# Minibinder variants against a HAD family hydrolase

The target was a HAD family hydrolase from Bacteria candidate phyla.

Target sequence: MAVRAVTIDFWGTLLYDGPGSDNRYKRRRLADFASILTEAGVEVSAAALDRAYEQSASTLGRIWMQNRDVPVEQHVRAILDQVDPRLAGGLAPERLGALVRAYADPALAVPPTVDDGALGALQALAARGLTLAVVSNIMRSPGSTLRKILAHYRLLPYFSVLTFSDECRIRKPDPEIFRLTLRETGIDVEEAVHVGDDPTLDVAGAHAAGMRAIQVTSGASRAKGTLKPEATIPRLAGLPEALARLDGGG

Starting binder sequence: GMSKDRTYLVKIVFGKKMVVRIAEKEAKKNGELKRLLREYRRVKDEDEEDHVLSQIAYELAPYVF

Folding the sequences together gives this model.
């Protein structure tokens, strides 16, 4: 089957967090939460906010384990509920909006590192007329933030479709996240290849959707699954050749 | 290797304290966990501590999922 579309994972494939990124994002979120809540007349200690942030994660974990997702406003509401269950309902909409922006934005200030072969790979694929899309599970940074990071690195214009789990409410490895993405491209799943680092989320998920998969191994992922991707590459620089071999072999 | 998503899921489901307790139990039969726990207890910087915690979560994922 000829390849006409490529879907690409974000984390561990296009971009990588450095050591301590999660703590830096948390510290910025909580500092801004403390400031916004104080201005709203809400007294909350730093220890209580830290505890609320960590305790709210069980709500996210339960949702994510079902391969579902929610907008990050619900992350913020879960944190506020851990402080006081009446707190979110008592805040002016402008205050809640400020908390959501403070929650969403830390990765813009300290962006993740882009794979140094990413731009060259996307350019080569675009020059061949391939349709490119992102398929990503978000963690705490929403799809709106991840779009801005792609723009910062000048990658955004290469993608016709951007599918983020918080926006579509579905997470990998559920095959529907891949199928809905390909429907937006107008290209059949059999004519598409998914590129990602996780043997379960990316390789098994893509196969369940009817796509072929290329696994990227440099994202600290050890291939421990029993499923076989159609190709493996250490980094994105190898992607154009791997795709050409899949087409040429067919 | 383990994606950020699955490592983060382990940390969310169990939390920092429980991840360490599970790792201490499993360390008797897993030398990498034993090494990582020693590193976890030695680092003083919170960002380095979280990085080591993520490595511990990565090693635990096959045992808990």

Every structure and every judgment of binding here came from a computed prediction of the interface, not from measurement.

## Binder helices 1 and 4 and the N-terminus

The first variant, D47M+E59M, replaced two acidic residues in binder helix 4. Asp47 had rested against target Gly20 and formed a salt bridge with Arg27, while Glu59 had paired with target Arg222. The variant was predicted to bind worse, so the starting sequence remained the working design. No reliable placement on the target emerged. Methionine cannot balance an arginine's charge, which may explain the drop, though neither edit was tested alone.

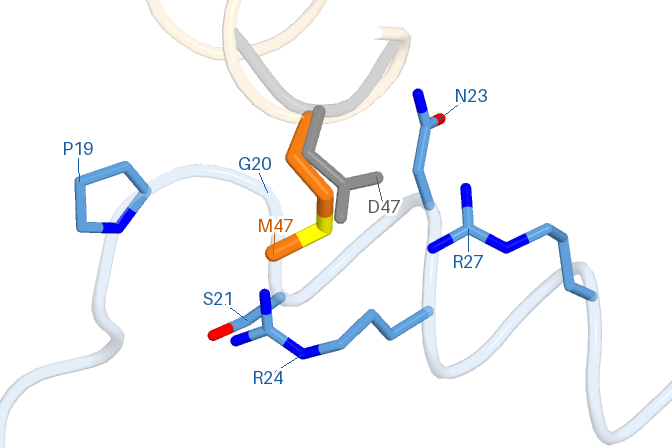
D47M laid onto the earlier design's pose, with the old side chain in gray, the new one in orange and target residues, including Gly20, Asn23 and Arg27, in blue. Throughout, dashed lines are the polar contacts of just the one model drawn; a bond that most other predictions lack is treated as absent in the text.

G1Y put an aromatic ring at the binder's N-terminus, where glycine had only grazed target Ala220. Predicted affinity was about the same, and the edit was not kept. Tyr1 lay against target Tyr16, while binder Ser3 lost its packing on target Asp198, so one contact may simply have been traded for another.

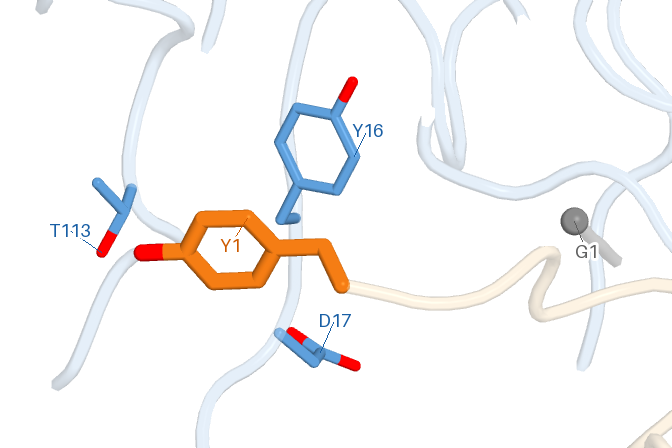
G1Y near target Tyr16 and Asp17, with the old binder laid onto the new pose.

D5I+R6I+L9V altered three residues of binder helix 1. Asp5 had hydrogen-bonded to target Asn137, touched Leu201 and formed a salt bridge with Arg171. Arg6 had paired with target Asp198 and hydrogen-bonded to Thr200, and Leu9 had leaned on target Met65. This variant ranked lower and was dropped. Its modelled position was too uncertain to show contacts. Two polar groups were gone, and all three new side chains branched at the beta carbon, a shape that suits helices poorly; either change could have contributed.

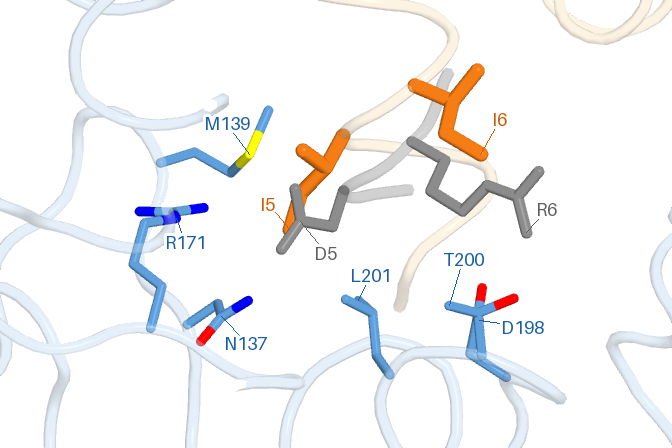
D5I and R6I among target Asn137, Arg171, Asp198 and Thr200.

D5I was then made alone, removing the binder carboxylate that met target Asn137 and Arg171. It was predicted to be harmful and was left out. Again the complex could not be modelled with confidence. A bulky, branched hydrocarbon probably fitted badly beside these polar groups, but the result did not show that the aspartate itself was required.

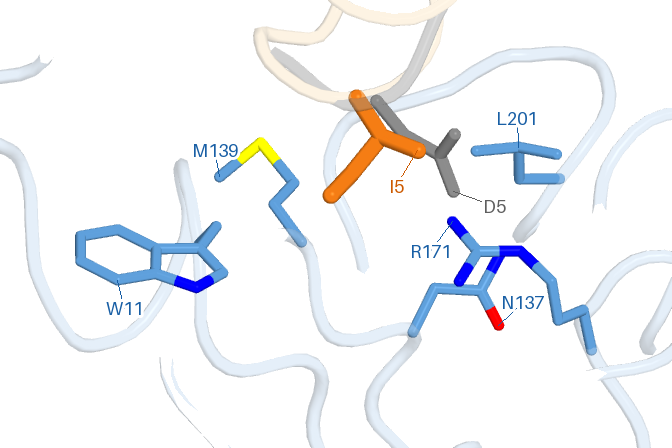
D5I beside target Asn137, Met139, Arg171 and Leu201.

K4R exchanged one positive side chain for another. Binder Lys4 had packed against target Trp11, Asp17 and Met139, with salt bridges to Asp17 and Asp22. The variant ranked about level with the working design, which kept lysine. Arg4 held both salt bridges and the Trp11 contact but no longer packed against Met139, suggesting that charge mattered more here than exact shape.

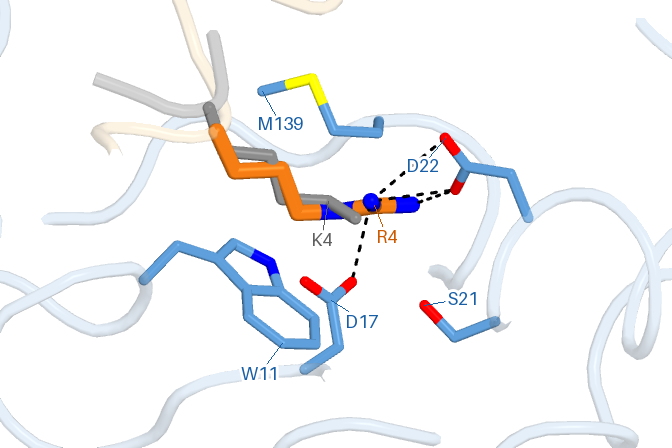
K4R with target Trp11, Asp17, Asp22 and Met139.

G1Q gave a polar side chain to the binder's first residue, which had brushed target Ala220. The edit was predicted to be harmless but brought no gain and was not adopted. Like tyrosine, glutamine reached target Tyr16, a contact apparently worth little at a flexible chain end.

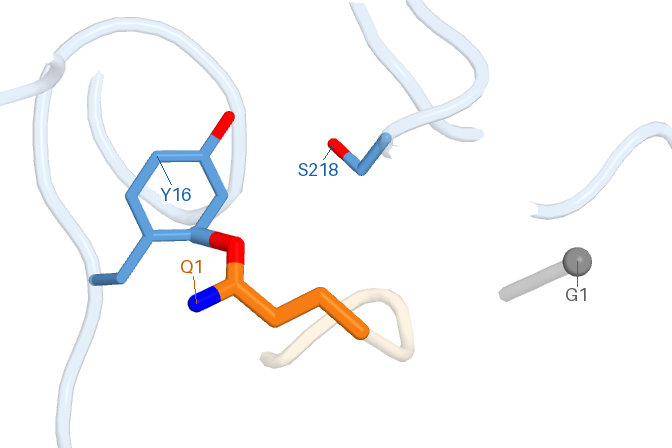
G1Q near target Tyr16 and Ser218, with the old binder laid onto the new pose.

R6L+L9N removed the binder arginine that engaged target Asp198 and Thr200, along with the leucine that touched target Met65. Predicted affinity fell, and both edits were discarded. There was no dependable structure to inspect. Plausibly each edit mismatched its surroundings, offering a hydrocarbon to an acid and a polar amide to a methionine, but their effects could not be separated.

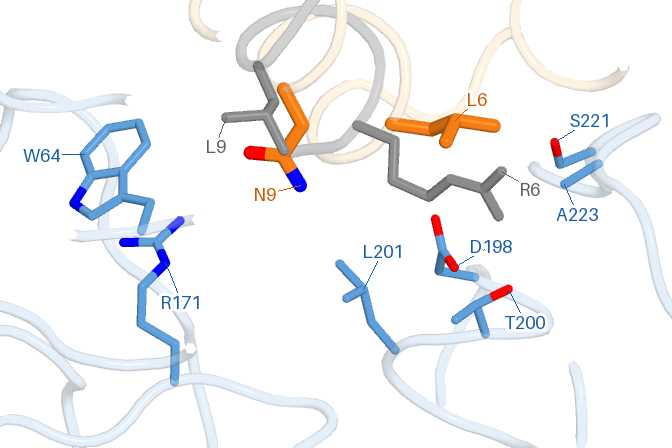
R6L+L9N with target Trp64, Asp198, Thr200 and Leu201.

G1L+D47N changed the binder's terminal glycine, near target Ala220, and neutralized Asp47, the partner of target Gly20 and Arg27. The result was a poorer predicted binder and was set aside. Its placement was uncertain. Since position 1 had tolerated other side chains, the likelier cause was the loss of the charge facing target Arg27, although D47N was never isolated.

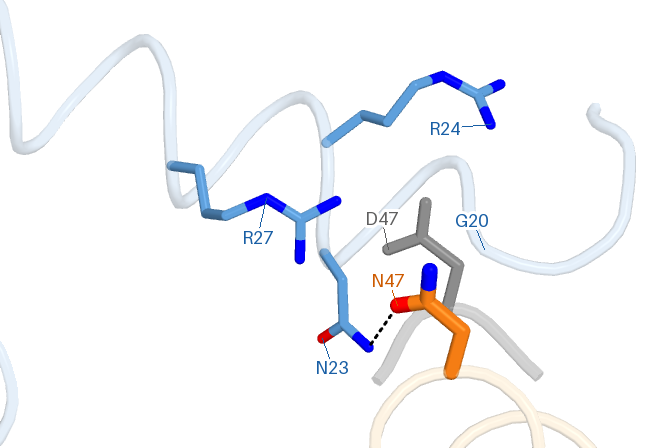
D47N beside target Gly20, Asn23 and Arg27.

## The surface around target Met65

F65L changed the binder's last residue, a phenylalanine that had made only glancing contact with target Met65. The variant was predicted to bind better and became the working design. Leu65 packed against that methionine, although binder Arg6 lost its hydrogen bond to target Thr200. The smaller aliphatic side chain may have settled onto this nonpolar surface more easily than the rigid ring.

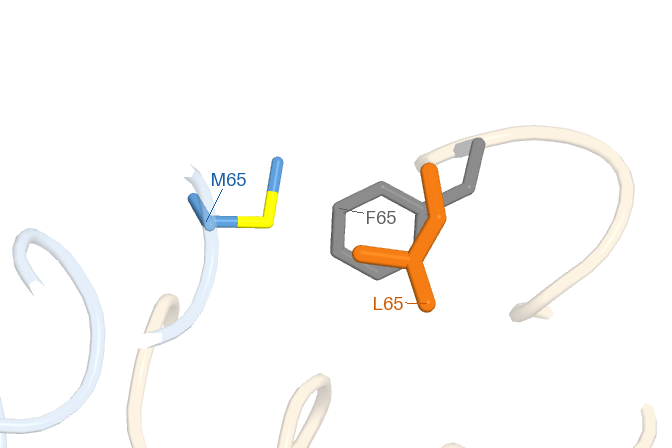
Binder edit F65L next to target Met65.

V13L+Y58W enlarged two binder residues. Val13 in helix 1 had sat against target Gly61 and Met65, and Tyr58 in helix 4 had skimmed target Ala220, Ser221 and Arg222. Predicted affinity rose, and both edits were carried forward. Leu13 kept the same partners, and Trp58 lay against target Arg222. Binder Leu9 also gained contact with target Gly61, and binder Glu59 gained a salt bridge to Arg222. Leucine's good fit in helices and tryptophan's broad face could each have helped, so the credit belonged to the pair.

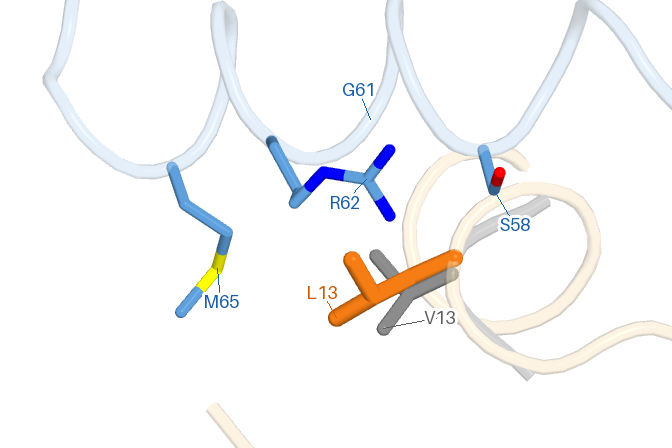
V13L facing target Ser58, Gly61, Arg62 and Met65.

## The N-terminus and the site around target Trp11

G1S added a small hydroxyl side chain to the binder's first residue, which now lightly touched target Ser218 and Ala220. Predicted binding was essentially unchanged, so glycine stayed. Ser1 only brushed target Thr217 and Ser218, probably too loosely to matter.

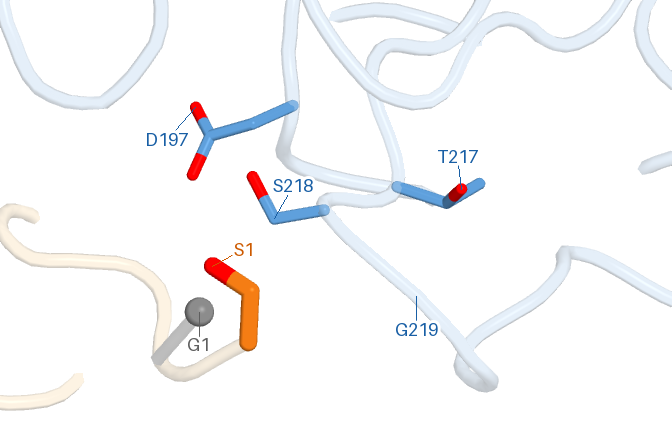
G1S near target Thr217, Ser218 and Gly219.

G1T placed a branched hydroxyl side chain at the same position, beside target Ser218 and Ala220. It ranked about the same and was not retained. Thr1 made faint contacts with target Thr217, Gly219 and Ala220, consistent with a terminus that contributed little.

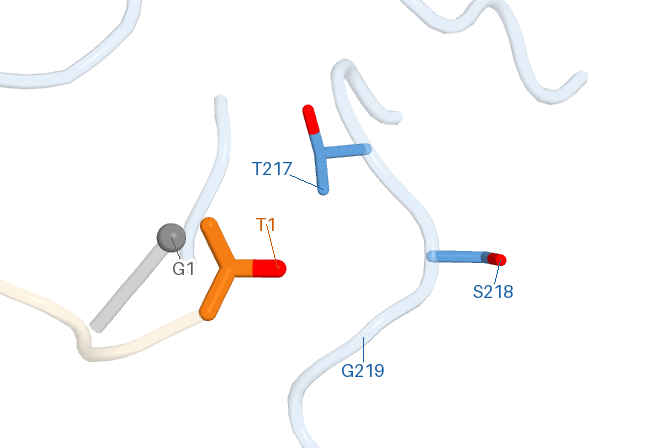
G1T alongside target Thr217, Ser218 and Gly219.

K4Y put an aromatic ring in place of the binder lysine that lay on target Trp11 and Met139 and bridged Asp17 and Asp22. The variant was predicted to bind worse, and lysine remained. Tyr4 packed against target Trp11, Gly12 and Tyr16 and hydrogen-bonded to the backbone of Asp17. However, both salt bridges disappeared, as did the one between binder Asp5 and target Arg171. Taken with K4R, this suggested that new packing could not replace a positive charge between two target acids.

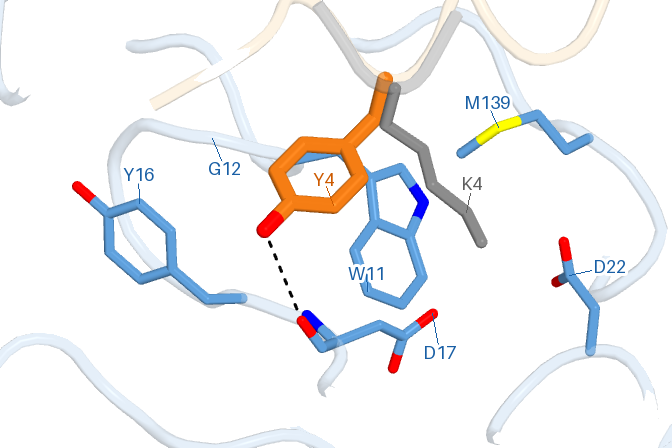
K4Y among target Trp11, Tyr16, Asp17 and Asp22.

## The binding face of helix 1 and its surroundings

I12A shortened a binder side chain that had packed against Ala57, Leu60, Gly61 and Trp64 on a target helix. The edit was predicted to be helpful and entered the working design. Ala12 still touched target Ala57, and its backbone formed a hydrogen bond with the backbone of target Ser58. The small, helix-favoring residue may have let the two chains approach more closely. A side chain with many neighbors was thus not necessarily the best fit.

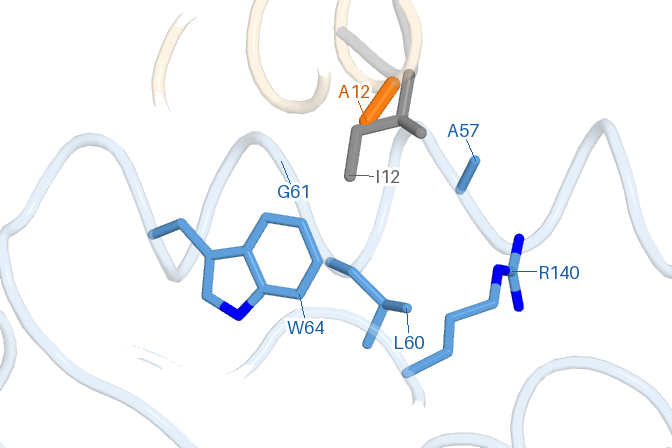
I12A against target Ala57, Leu60, Gly61 and Trp64.

D5A+R6T+E26L came next. Binder Asp5 had hydrogen-bonded to target Asn137, paired with Arg171 and packed against Met139 and Leu201. Binder Arg6 had formed a salt bridge with target Asp198 and touched Leu201, while Glu26 in binder helix 2 had no lasting target contact. The variant ranked higher, and all three edits were kept. Ala5 only grazed target Asn137, Met139 and Leu201, Thr6 hydrogen-bonded to target Asp198, and Leu26 stayed off the interface. These contacts did not readily explain the gain. Smaller residues may have eased crowding or the cost of burying charges while preserving a polar partner for Asp198, but no single edit could be credited.

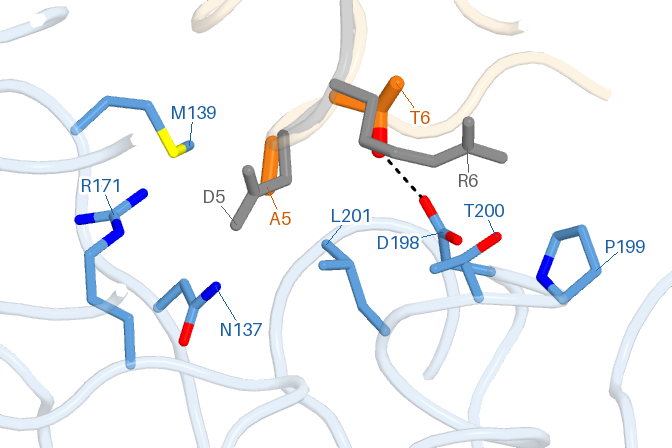
D5A and R6T with target Asn137, Arg171, Asp198 and Leu201.

L9R introduced a charge where binder Leu9 had nestled against target Gly61, Trp64 and Met65. Predicted affinity fell, so leucine was retained. Arg9 made only marginal contacts with target Trp64, Met65, Asn67, Pro173 and Leu201. This largely nonpolar patch probably preferred a compact hydrocarbon to a long side chain with a strongly hydrated tip.

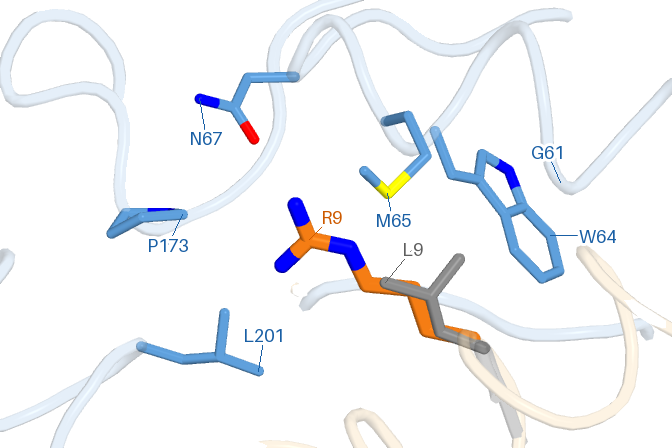
L9R near target Gly61, Trp64, Met65 and Asn67.

A5D+M18E+E49R restored aspartate where binder Ala5 had brushed target Asn137, Met139 and Leu201. It also changed Met18 in binder helix 2 and Glu49 in helix 4, neither of which touched the target consistently. The variant was a comparable predicted binder, and the working design stood. Asp5 packed against target Leu201 but lay near the like charge of target Asp9, and binder Leu9 lost contact with target Gly61. Glu18 and Arg49 found no steady partners. Aspartate at position 5 therefore seemed dispensable, although the accompanying edits could have masked an effect.

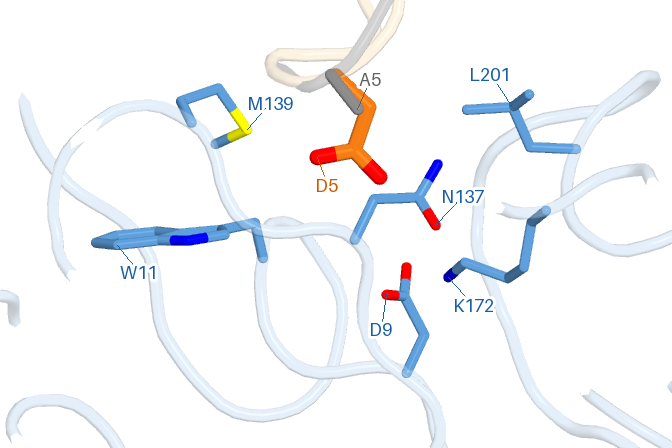
A5D near target Asp9, Asn137, Met139 and Leu201.

K4H+L13E+D47W altered three separate binder contacts. Lys4 had bridged target Asp17 and Asp22 while lying on Trp11 and Met139, and Leu13 had covered target Gly61 and Met65. Asp47 had touched target Gly20, hydrogen-bonded to Asn23 and paired with Arg27. The variant was predicted to bind far worse and was rejected. No trustworthy arrangement of the complex was obtained. Histidine is mostly neutral, glutamate suits nonpolar surfaces poorly, and tryptophan cannot form a salt bridge, so several losses may have added together.

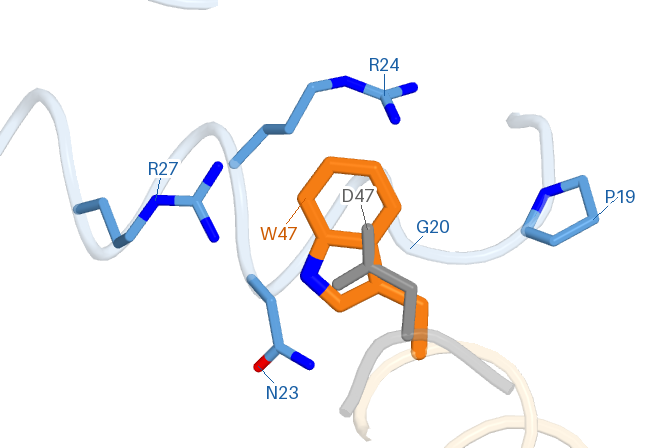
D47W beside target Gly20, Asn23 and Arg27.

## The interface as a whole

The best design overall carried D5A+R6T+I12A+V13L+E26L+Y58W+F65L. It was predicted to bind far better than the starting design, and its interface was modelled with confidence.

Final binder sequence: GMSKATTYLVKALFGKKMVVRIAEKLAKKNGELKRLLREYRRVKDEDEEDHVLSQIAWELAPYVL

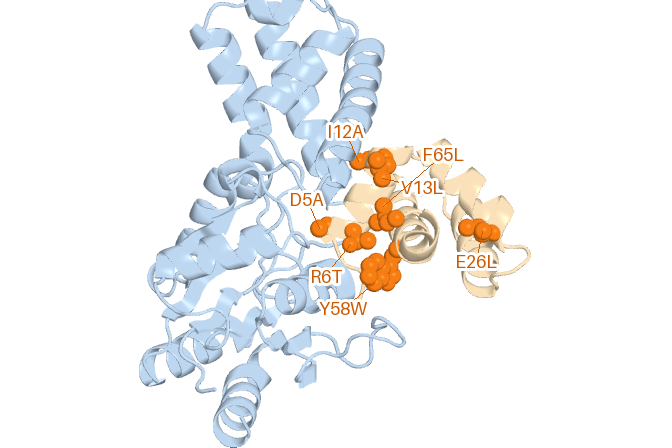
The whole final complex, with the target in pale blue, the binder in pale orange and the side chains that differ from the start as orange spheres.

The predictions favored a binder whose helix 1 met both the polar and the nonpolar parts of this target. Position 4 called for lysine or arginine between target Asp17 and Asp22. Binder Ser3 and Thr6 offered hydrogen bonds to target Asp198, and Tyr8 packed against target Asp22, Trp64, Met139 and Arg140, hydrogen-bonding to the last. Ser3 and Tyr8 were never edited, so their importance rested on modelled contacts alone.

Along the target helix from Ala57 to Met65, the favored residues were leucines at binder positions 9, 13 and 65 and a small alanine at 12. In binder helix 4, Glu46 and Asp47 supplied negative charge to target Arg27, and His51 rested on target Pro19. Every variant that replaced Asp47 ranked lower, though each carried other edits. Trp58 and Leu26 arrived only in combinations and had no steady contact in the final model, leaving their own value uncertain.

The predictions argued against removing the positive charge at binder position 4 or placing isoleucine at 5 or arginine at 9. Less directly, they disfavored a purely nonpolar side chain at 6, asparagine at 9, an acid at 13 and a neutral residue at 47. Extra contacts from position 1 brought no predicted benefit.